# Designing a nanobody against a YVTN family beta-propeller protein

The target is a YVTN family beta-propeller domain-containing protein from an Acidobacteriota bacterium.

Target sequence: MKRNFTMCTALLSLFSITTLAARPSGYHIIKKVTVPGTGGWDYVTVDEAGRRVYITHATQVEVLDADTFELVGTIPNTPGAHGVAIVPEFGRGFATAGKSDYVIIFGLKTLKTLSEVKVGKKPDAIIYDPATKHVFAMNGDSDSTTVINAADGKLAGTIDLGGEPELYQP

Starting nanobody, numbered sequentially along the chain: EVQLVESGGGLVQAGGSLRLSCAASGSTFPIVIMGWYRQAPGKQRVVVASILSVLIPDYSNSVKGRFTISRDNAKNTVYLQMNSLKPEDTAVYYCWLFDSNYKFYWGQGTQVTVSS

Modelled complex:
Amino acid sequence: MKRNFTMCTALLSLFSITTLAARPSGYHIIKKVTVPGTGGWDYVTVDEAGRRVYITHATQVEVLDADTFELVGTIPNTPGAHGVAIVPEFGRGFATAGKSDYVIIFGLKTLKTLSEVKVGKKPDAIIYDPATKHVFAMNGDSDSTTVINAADGKLAGTIDLGGEPELYQP
Amino acid sequence: EVQLVESGGGLVQAGGSLRLSCAASGSTFPIVIMGWYRQAPGKQRVVVASILSVLIPDYSNSVKGRFTISRDNAKNTVYLQMNSLKPEDTAVYYCWLFDSNYKFYWGQGTQVTVSS
């Protein structure tokens, strides 16, 4: 299991589709997609291999087909949604819920919530490291990082800056 | 067995700089987090900086903007560049790591003394 998986903030950039005519062209808009809902902070994460786009909106994550831009599902109950980490090797996605202080773990195939992990205050960015098989949630309001085992979704530890060195044991 | 070897401590005047290094050896599991904590005389130990295996650093407010943590994953080595040192930075500095087998290790510490 050595697939590199990077959480990307993708601009919804539209690439020129070159047909039979050999013409240099810049970028142009191929399609505009209306993402439902209202809200404050929107992050876009592209799962290139899985052909999906994850868009975080206020209380949920919308999931689009990357080729058709049709809505294929939503990840509910992510108030203050900010980051999404996609872990294909374990069939899991991880979304931060910044207003509830949780990470929501969902199935990539079903888009259903598998579990919720209590983390620090205002989880923000979330990153998967395939070398260690761990997910890191950065908790902006508690100056801490929560470490989650990507394979089983269990809390592995929390690093609090300015406090005593303490790590959870599984 | 995992061993952590710290170096780079010493005596420095206020406003000066030091660079700490810590090499980990004997690890058979990937190292998830490396970092530094310090203990000043009569005080509790506190984590001052950490760096993830994906090279994302974090800092306590007391050192943010003055200290820089870095990590060489190929050498299992963590560094702490300490600039604009103040007398209140005087402490024993310990490196630590957390591996993917959920084990926490720390070194014996290196003394940093900042004189006014």
């Amino acid at each position: 299991m050595k697939r590199n998986f990077t959480m990307c903030t993708a601009l919804l950039s539209l690439f020129s589709i070159t047909t039979l005519a050999a013409r240099p062209s810049g970028y142009h808009i191929i399609k505009k997609v209306t993402v439902p809902g209202t809200g404050g902070w929107d992050y876009v994460t592209v799962d290139e291999a899985g052909r999906r786009v994850y868009i975080t909106h206020a209380t949920q994550v919308e999931v689009l087909d990357a080729d058709t831009f049709e809505l294929v599902g939503t990840i509910p109950n992510t108030p203050g949604a900010h980051g999404v980490a996609i872990v294909p090797e374990f069939g899991r996605g991880f979304a931060t819920a910044g207003k509830s202080d949780y990470v929501i773990i969902f199935g990539l195939k079903t888009l259903k919530t598998l579990s919720e992990v209590k983390v620090g205050k205002k989880p923000d960015a979330i990153i998967y490291d395939p070398a260690t098989k761990h997910v890191f949630a950065m908790n902006g309001d508690s100056d801490s990082t929560t470490v989650i085992n990507a394979a089983d979704g269990k809390l592995a530890g929390t690093i609090d800056l300015g406090g005593e060195p303490e790590l959870y044991q599984p | 067995e995992v061993q952590l070897v710290e170096s780079g401590g010493g005596l420095v005047q206020a406003g000066g700089s030091l660079r700490l290094s810590c090499a980990a050896s004997g690890s058979t599991f990937p190292i998830v987090i490396m970092g530094w904590y310090r203990q000043a005389p009569g005080k509790q130990r506190v984590v001052v900086a950490s760096i993830l295996s994906v090279l994302i650093p974090d800092y306590s407010n007391s050192v943010k903007g003055r200290f820089t943590i870095s990590r060489d994953n190929a050498k299992n080595t963590v560094y702490l560049q300490m600039n604009s040192l103040k007398p209140e930075d005087t402490a024993v500095y310990y490196c630590w790591l957390f591996d993917s087998n959920y084990k926490f290790y720390w070194g014996q510490g290196t003394q940093v003394t900042v004189s006014s």

All structures and binding effects here are computed predictions and should not be taken as experimental results.

## The CDR2 and CDR3 contacts

Problem: May I ask whether a variant with S50D and L52T in CDR2 and F98Y and S100N in CDR3 is predicted to bind less or more avidly than the reference, the best design so far?

Solution: Far less avidly, so the starting design remains the reference. There, binder Leu52 rests on target Phe136 and Thr145, binder Phe98 meets target Leu167, and both serines only graze the target. The variant cannot be placed reliably. Added polarity may suit this largely hydrophobic surface poorly, but no single mutation can be blamed.

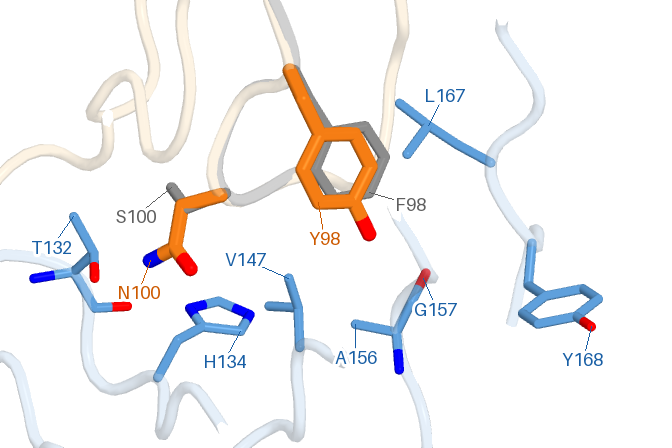
F98Y and S100N near target Thr132, His134 and Leu167, overlaid on the reference pose, with old side chains gray, new ones orange and target residues blue. Dashes in these pictures mark polar contacts in a single prediction; the description keeps to bonds found in a majority of the models.

Problem: Does S53T, in CDR2, reduce the binder's predicted affinity?

Solution: Yes, greatly. Binder Ser53 hydrogen-bonds to target Asp129, whereas the threonine variant has no dependable pose. Threonine keeps the hydroxyl, so its branching methyl group may be the difficulty.

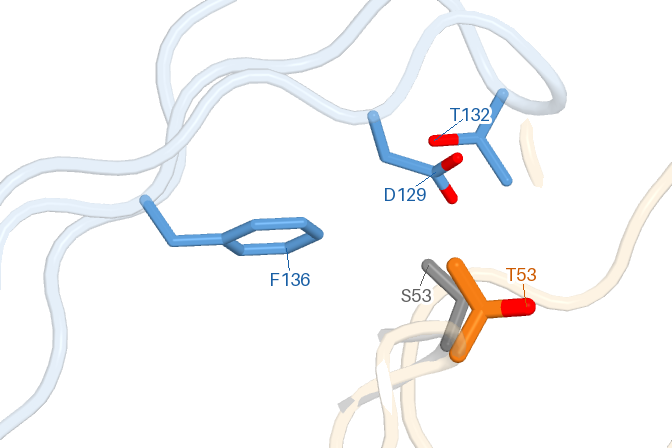
S53T overlaid on the reference pose, with target Asp129, Thr132 and Phe136.

Problem: How would modelled binding shift if the binder took on S50N, in CDR2?

Solution: It would likely weaken. Binder Ser50 only brushes target Ile159 and Leu161, yet with asparagine the pose becomes uncertain. Such faint contacts do not explain the loss.

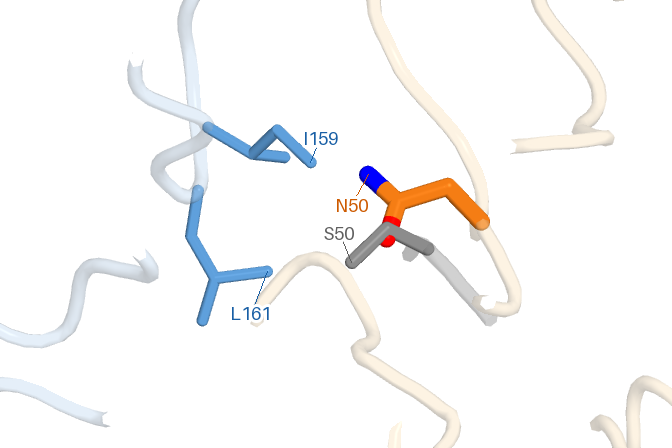
S50N with target Ile159 and Leu161.

Problem: Is the S100A variant, altered in CDR3, predicted to be a stronger or weaker binder than the reference?

Solution: Neither, and the reference stays. Serine and alanine both skim target Thr132 and His134, so the binder's hydroxyl seems to contribute little.

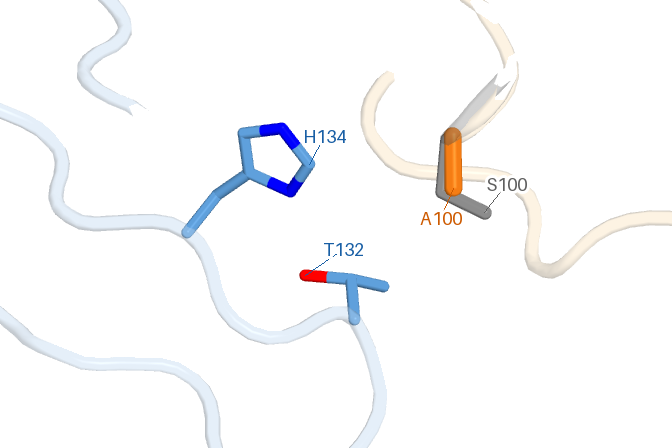
S100A with target Thr132 and His134.

Problem: Is the CDR3 variant F98L expected to bind less or more avidly than the reference?

Solution: Less avidly. Binder Phe98 lies against target Leu167, and with leucine no reliable pose emerges. Both are hydrophobic, which suggests that the size or flat face of the ring matters.

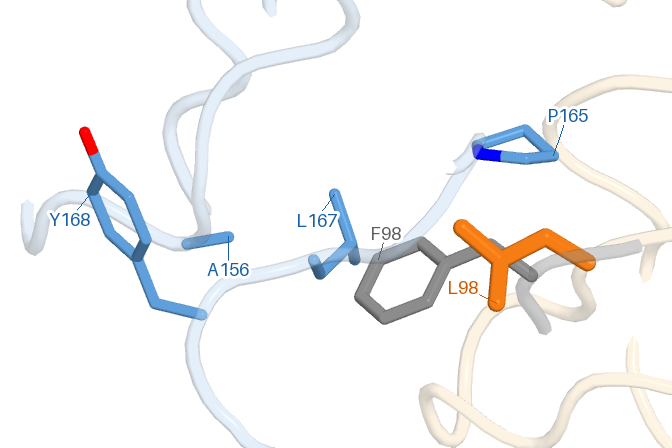
F98L with target Ala156, Pro165, Leu167 and Tyr168.

Problem: Does S53L, in CDR2, lower the computed affinity?

Solution: Yes, sharply. Leucine cannot supply binder Ser53's hydrogen bond to target Asp129, and the pose is again uncertain. Like threonine, it may put branched, nonpolar bulk too near the carboxylate.

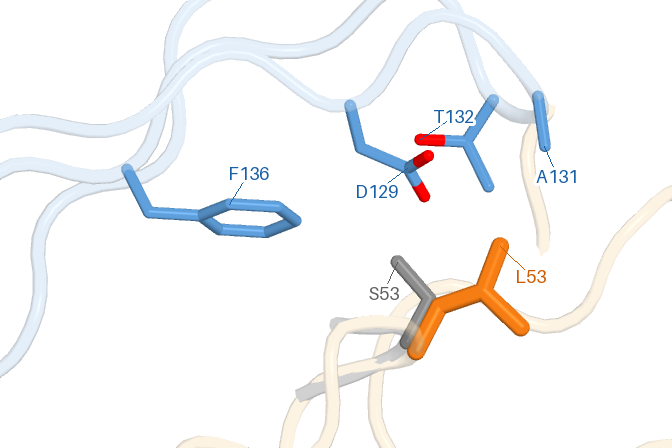
S53L overlaid on the reference pose, with target Asp129, Ala131, Thr132 and Phe136.

Problem: How would predicted binding shift with Y59F, in CDR2?

Solution: It would probably not shift, and the reference stays. Either ring makes only glancing contact with target Leu161, so the hydroxyl appears dispensable. Elsewhere, binder Asn61 gains a hydrogen bond to target Asp143, while binder Pro30 leaves target Thr132.

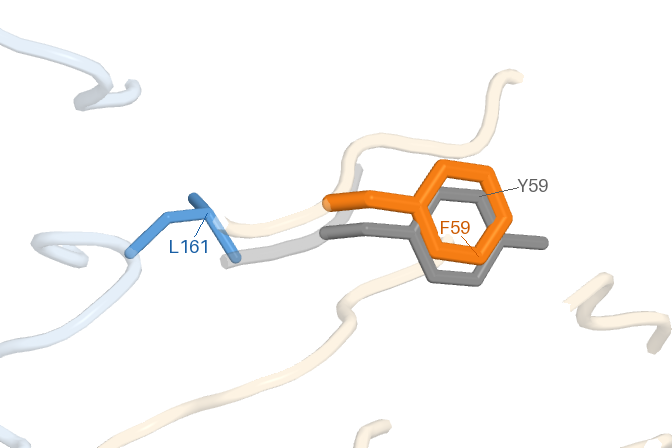
Y59F with target Leu161.

Problem: Is a variant with S53K and Y59L in CDR2 and Y102S and F104W in CDR3 modelled as stronger or weaker than the reference?

Solution: About on par, so it is not kept. Binder residue 53 trades its hydrogen bond with target Asp129 for contact with Ala131, and Leu59 still grazes target Leu161. Binder Ser102 loses the tyrosine's bond to target Asn149 and most of its packing with His134 and Ala156. Binder Trp104 keeps target Leu167 and adds Ile159. Gains may offset losses, and neither hydrogen bond appears indispensable in this combination.

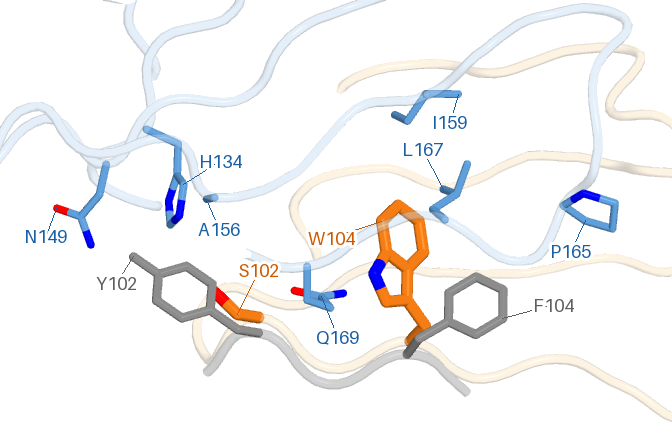
Y102S and F104W with target His134, Asn149, Ala156, Ile159 and Leu167.

## Around target Leu161 and Leu167

Problem: May I ask whether the CDR3 variant F104Q is predicted to bind less or more avidly than the reference?

Solution: More avidly, and it becomes the reference. Binder Phe104 leaned on target Leu167, while glutamine finds no lasting partner. The pose shifts: binder Pro30, Tyr37 and Leu52 gain target Ala131, Glu164 and Ile159, respectively, and binder Val47 loses its backbone hydrogen bonds to target Gly162 and Gly163. The benefit may come from this reseating, since the new side chain's contacts do not explain it.

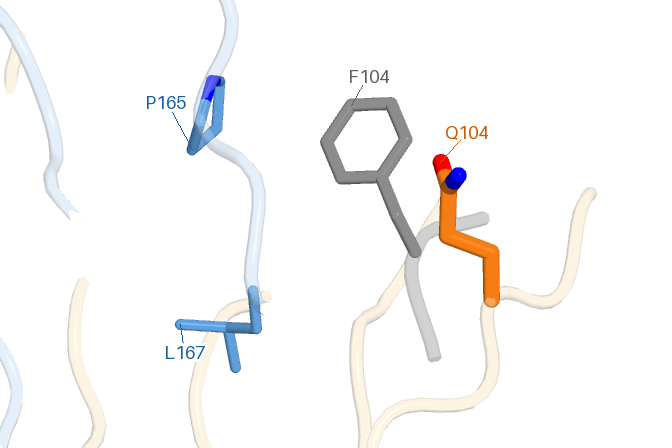
F104Q with target Pro165 and Leu167.

Problem: Does D58E, in CDR2, reduce the predicted affinity?

Solution: Yes, it does. Binder Asp58 touches target Leu161 and, in this pose, hydrogen-bonds to the backbone of Gly162. Glutamate keeps the first contact but loses the bond, perhaps because its extra methylene misplaces the carboxylate. Binder Tyr102 also parts from target Leu167.

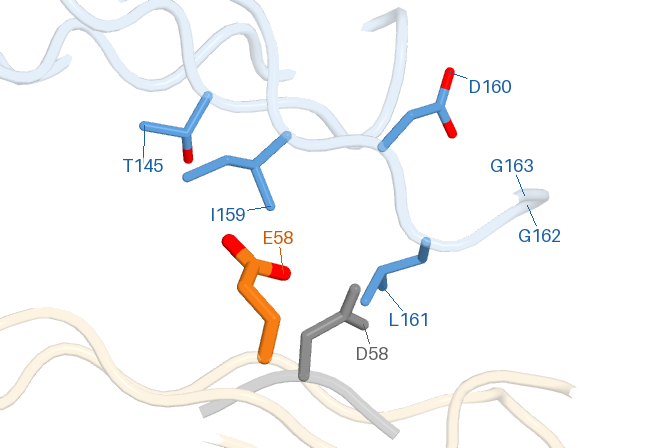
D58E with target Thr145, Leu161 and Gly162.

Problem: How would computed binding shift with S53K and Y59R in CDR2 plus D99E and Y102L in CDR3?

Solution: It would likely weaken. The binder adopts a different pose, where its Arg59 forms a salt bridge with target Asp42 and its Glu99 has no consistent partner. Binder residue 53 loses its hydrogen bond to target Asp129. Binder Leu102 meets target Phe136 and Leu167 but lacks the tyrosine's bonds to His134 and Asn149. The new salt bridge apparently cannot compensate, though the mutations' effects are inseparable.

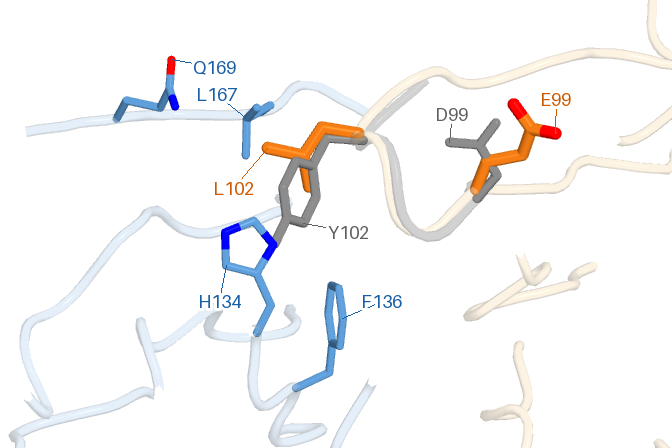
Y102L and D99E with target His134, Phe136, Leu167 and Gln169, the old binder overlaid on the new pose.

## The patch around target Phe136

Problem: Is the CDR1 variant V32L predicted to be a stronger or weaker binder than the reference?

Solution: Stronger, and V32L is carried forward alongside F104Q. Binder residue 32 keeps target Thr132 and Phe136 and exchanges Leu167 for His134. The pose shifts again, giving up the contacts that Pro30, Tyr37 and Leu52 gained with F104Q, while binder Val47, Leu52 and Trp96 meet target Leu161, Thr145 and Ile159, respectively. The longer hydrophobic side chain may fill this patch better.

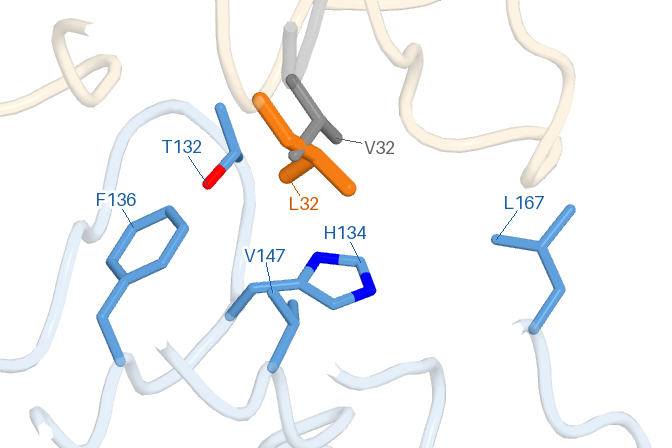
V32L with target Thr132, His134, Phe136, Val147 and Leu167.

Problem: Is the CDR2 variant V54F expected to bind less or more avidly than the reference?

Solution: Far less avidly. The ring keeps binder Val54's contacts with target Ile127, Asp129 and Phe136 and adds Met138, but binder Leu52 loses target Thr145. Despite its extra contact, phenylalanine is probably too bulky for the loop to sit well.

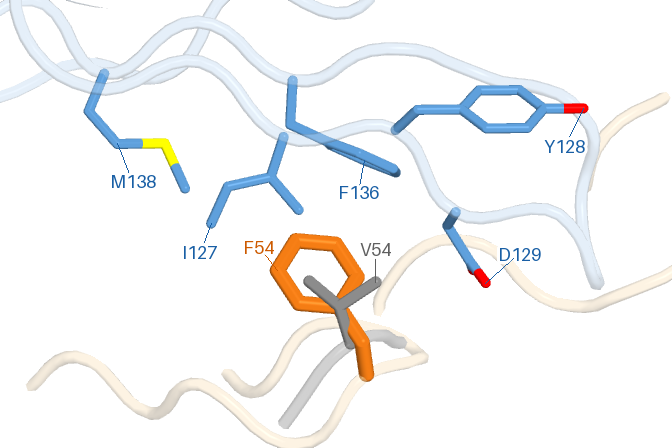
V54F with target Ile127, Asp129, Phe136 and Met138.

Problem: Do I31L and L32N in CDR1, together with L52Y and D58E in CDR2, reduce the modelled affinity?

Solution: Yes, by a wide margin, and no trustworthy pose remains. In the reference, binder Leu32 and Leu52 both press on target Phe136, while Ile31 only skims the target. A polar amide and a large phenol could each disturb that packing, and D58E was unfavorable alone earlier, so the cause is unresolved.

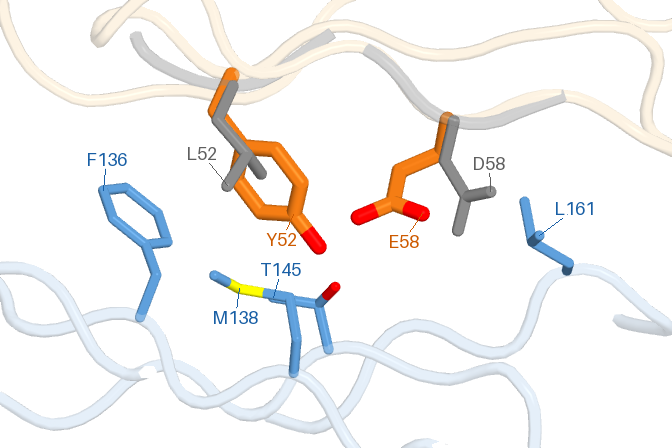
L52Y and D58E overlaid on the reference pose, with target Phe136, Met138, Thr145 and Leu161.

## CDR2 and its neighboring loops

Problem: How would predicted binding shift if the present reference took on S50N, in CDR2?

Solution: It would probably strengthen, and this variant becomes the reference. Binder Asn50 sits against target Leu161, which serine only brushed, although binder Asp58 now lies near the like-charged target Asp143. The same mutation was unfavorable in the starting design, so the pose changes from F104Q and V32L may have made room for it.

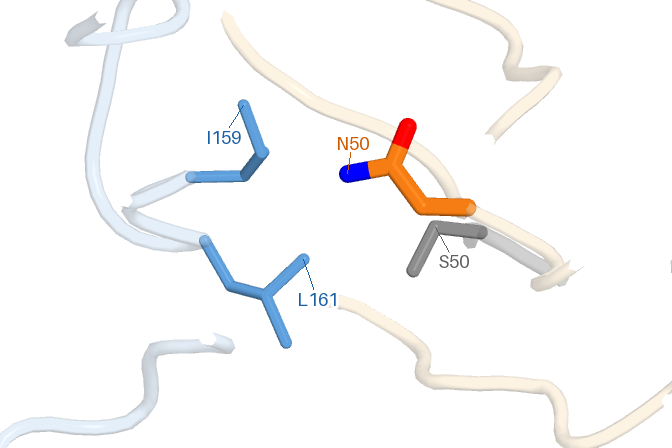
S50N with target Ile159 and Leu161.

Problem: Is a variant with P30I in CDR1 and V54K, I56F and D58I in CDR2 computed to be stronger or weaker than the reference?

Solution: Weaker. Binder Ile30 keeps target Thr132, and Phe56 adds target Met138 to Ile127. However, binder Lys54 abandons valine's contacts with target Ile127, Asp129 and Phe136, and Ile58 loses target Leu161. The hydrogen bonds from binder Ser53 to target Asp129 and binder Tyr102 to target Asn149 also disappear. Lysine may suit valine's site poorly, but it is not tested alone.

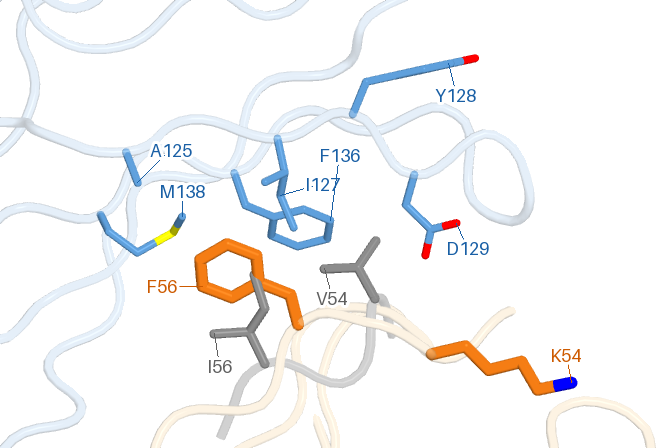
I56F and V54K with target Ile127, Asp129, Phe136 and Met138.

Problem: May I ask whether the CDR2 variant D58N is predicted to bind less or more avidly than the reference?

Solution: About equally avidly, so it is not kept. Binder Asn58 retains target Leu161 and removes the like-charge pairing with Asp143. That repulsion seems to cost little, or else its relief is offset.

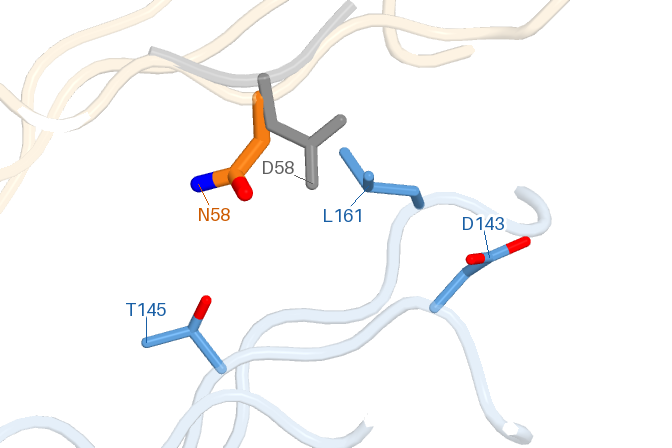
D58N with target Asp143, Thr145 and Leu161.

Problem: Do I33V in CDR1, L52P and D58V in CDR2, and F98W in CDR3 together reduce the predicted affinity?

Solution: No, they raise it, and all are kept. Binder Trp98 extends phenylalanine's contact with target Leu167 to Val147, Ala156, Gly157 and Ile159, while the smaller Val33 withdraws from Ile159. Binder Pro52 keeps target Phe136 but loses Thr145, and uncharged Val58 rests against target Asp143 and Leu161. The broad indole plausibly fills space that valine frees, but credit belongs to the combination.

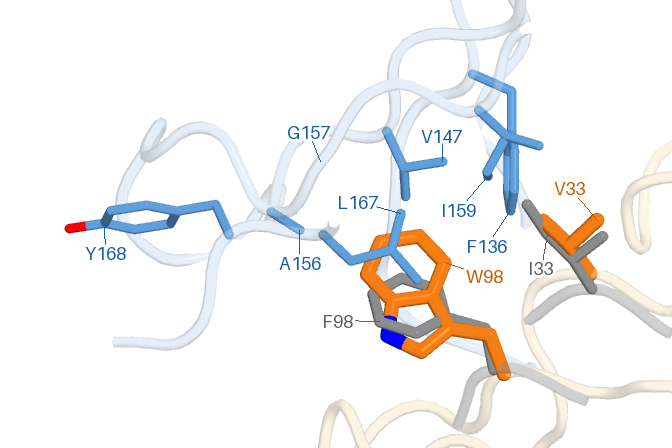
F98W and I33V with target Phe136, Val147, Ala156, Gly157, Ile159 and Leu167.

## The whole interface

This last variant is the best overall, carrying V32L, I33V, S50N, L52P, D58V, F98W and F104Q. It has a confidently modelled interface and is predicted to bind far better than the starting design.

Final sequence: EVQLVESGGGLVQAGGSLRLSCAASGSTFPILVMGWYRQAPGKQRVVVANIPSVLIPVYSNSVKGRFTISRDNAKNTVYLQMNSLKPEDTAVYYCWLWDSNYKQYWGQGTQVTVSS

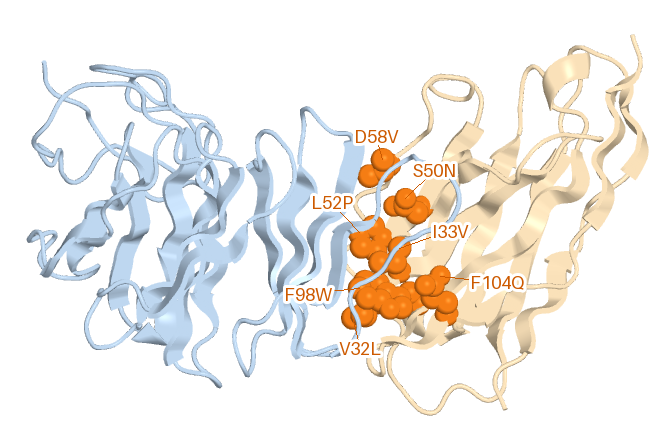
The final complex, with the target pale blue, the binder pale orange and side chains that differ from the start as orange spheres.

The predictions favor hydrophobic side chains of well-matched size on the target's strands. Binder Leu32, Pro52 and Val54 surround target Phe136, and binder Ile56 covers target Ile127 and Met138. Position 98 appears to want a large aromatic, with tryptophan spanning target Val147, Ile159 and Leu167. Target Leu161 accepts binder Val47 and Val58, and the preference for Asn50 beside it depends on the rest of the design.

Polar contacts complete the modelled interface. Binder Ser53 hydrogen-bonds to target Asp129, and binder Tyr102 to target His134 and Asn149, although one combination replaces both at no clear cost. In the framework, binder Arg45 and Lys64 form salt bridges with target Glu164 and Asp143, while Tyr37, Trp96 and Trp106 gather around target Pro165. Binder position 104 fares better with glutamine than phenylalanine, and positions 59 and 100 tolerate conservative changes.

The predictions argue against threonine or leucine at binder position 53, phenylalanine at 54, glutamate at 58 and leucine at 98. They also discourage counting on an added contact alone, since a side chain's value depends on how the whole binder sits.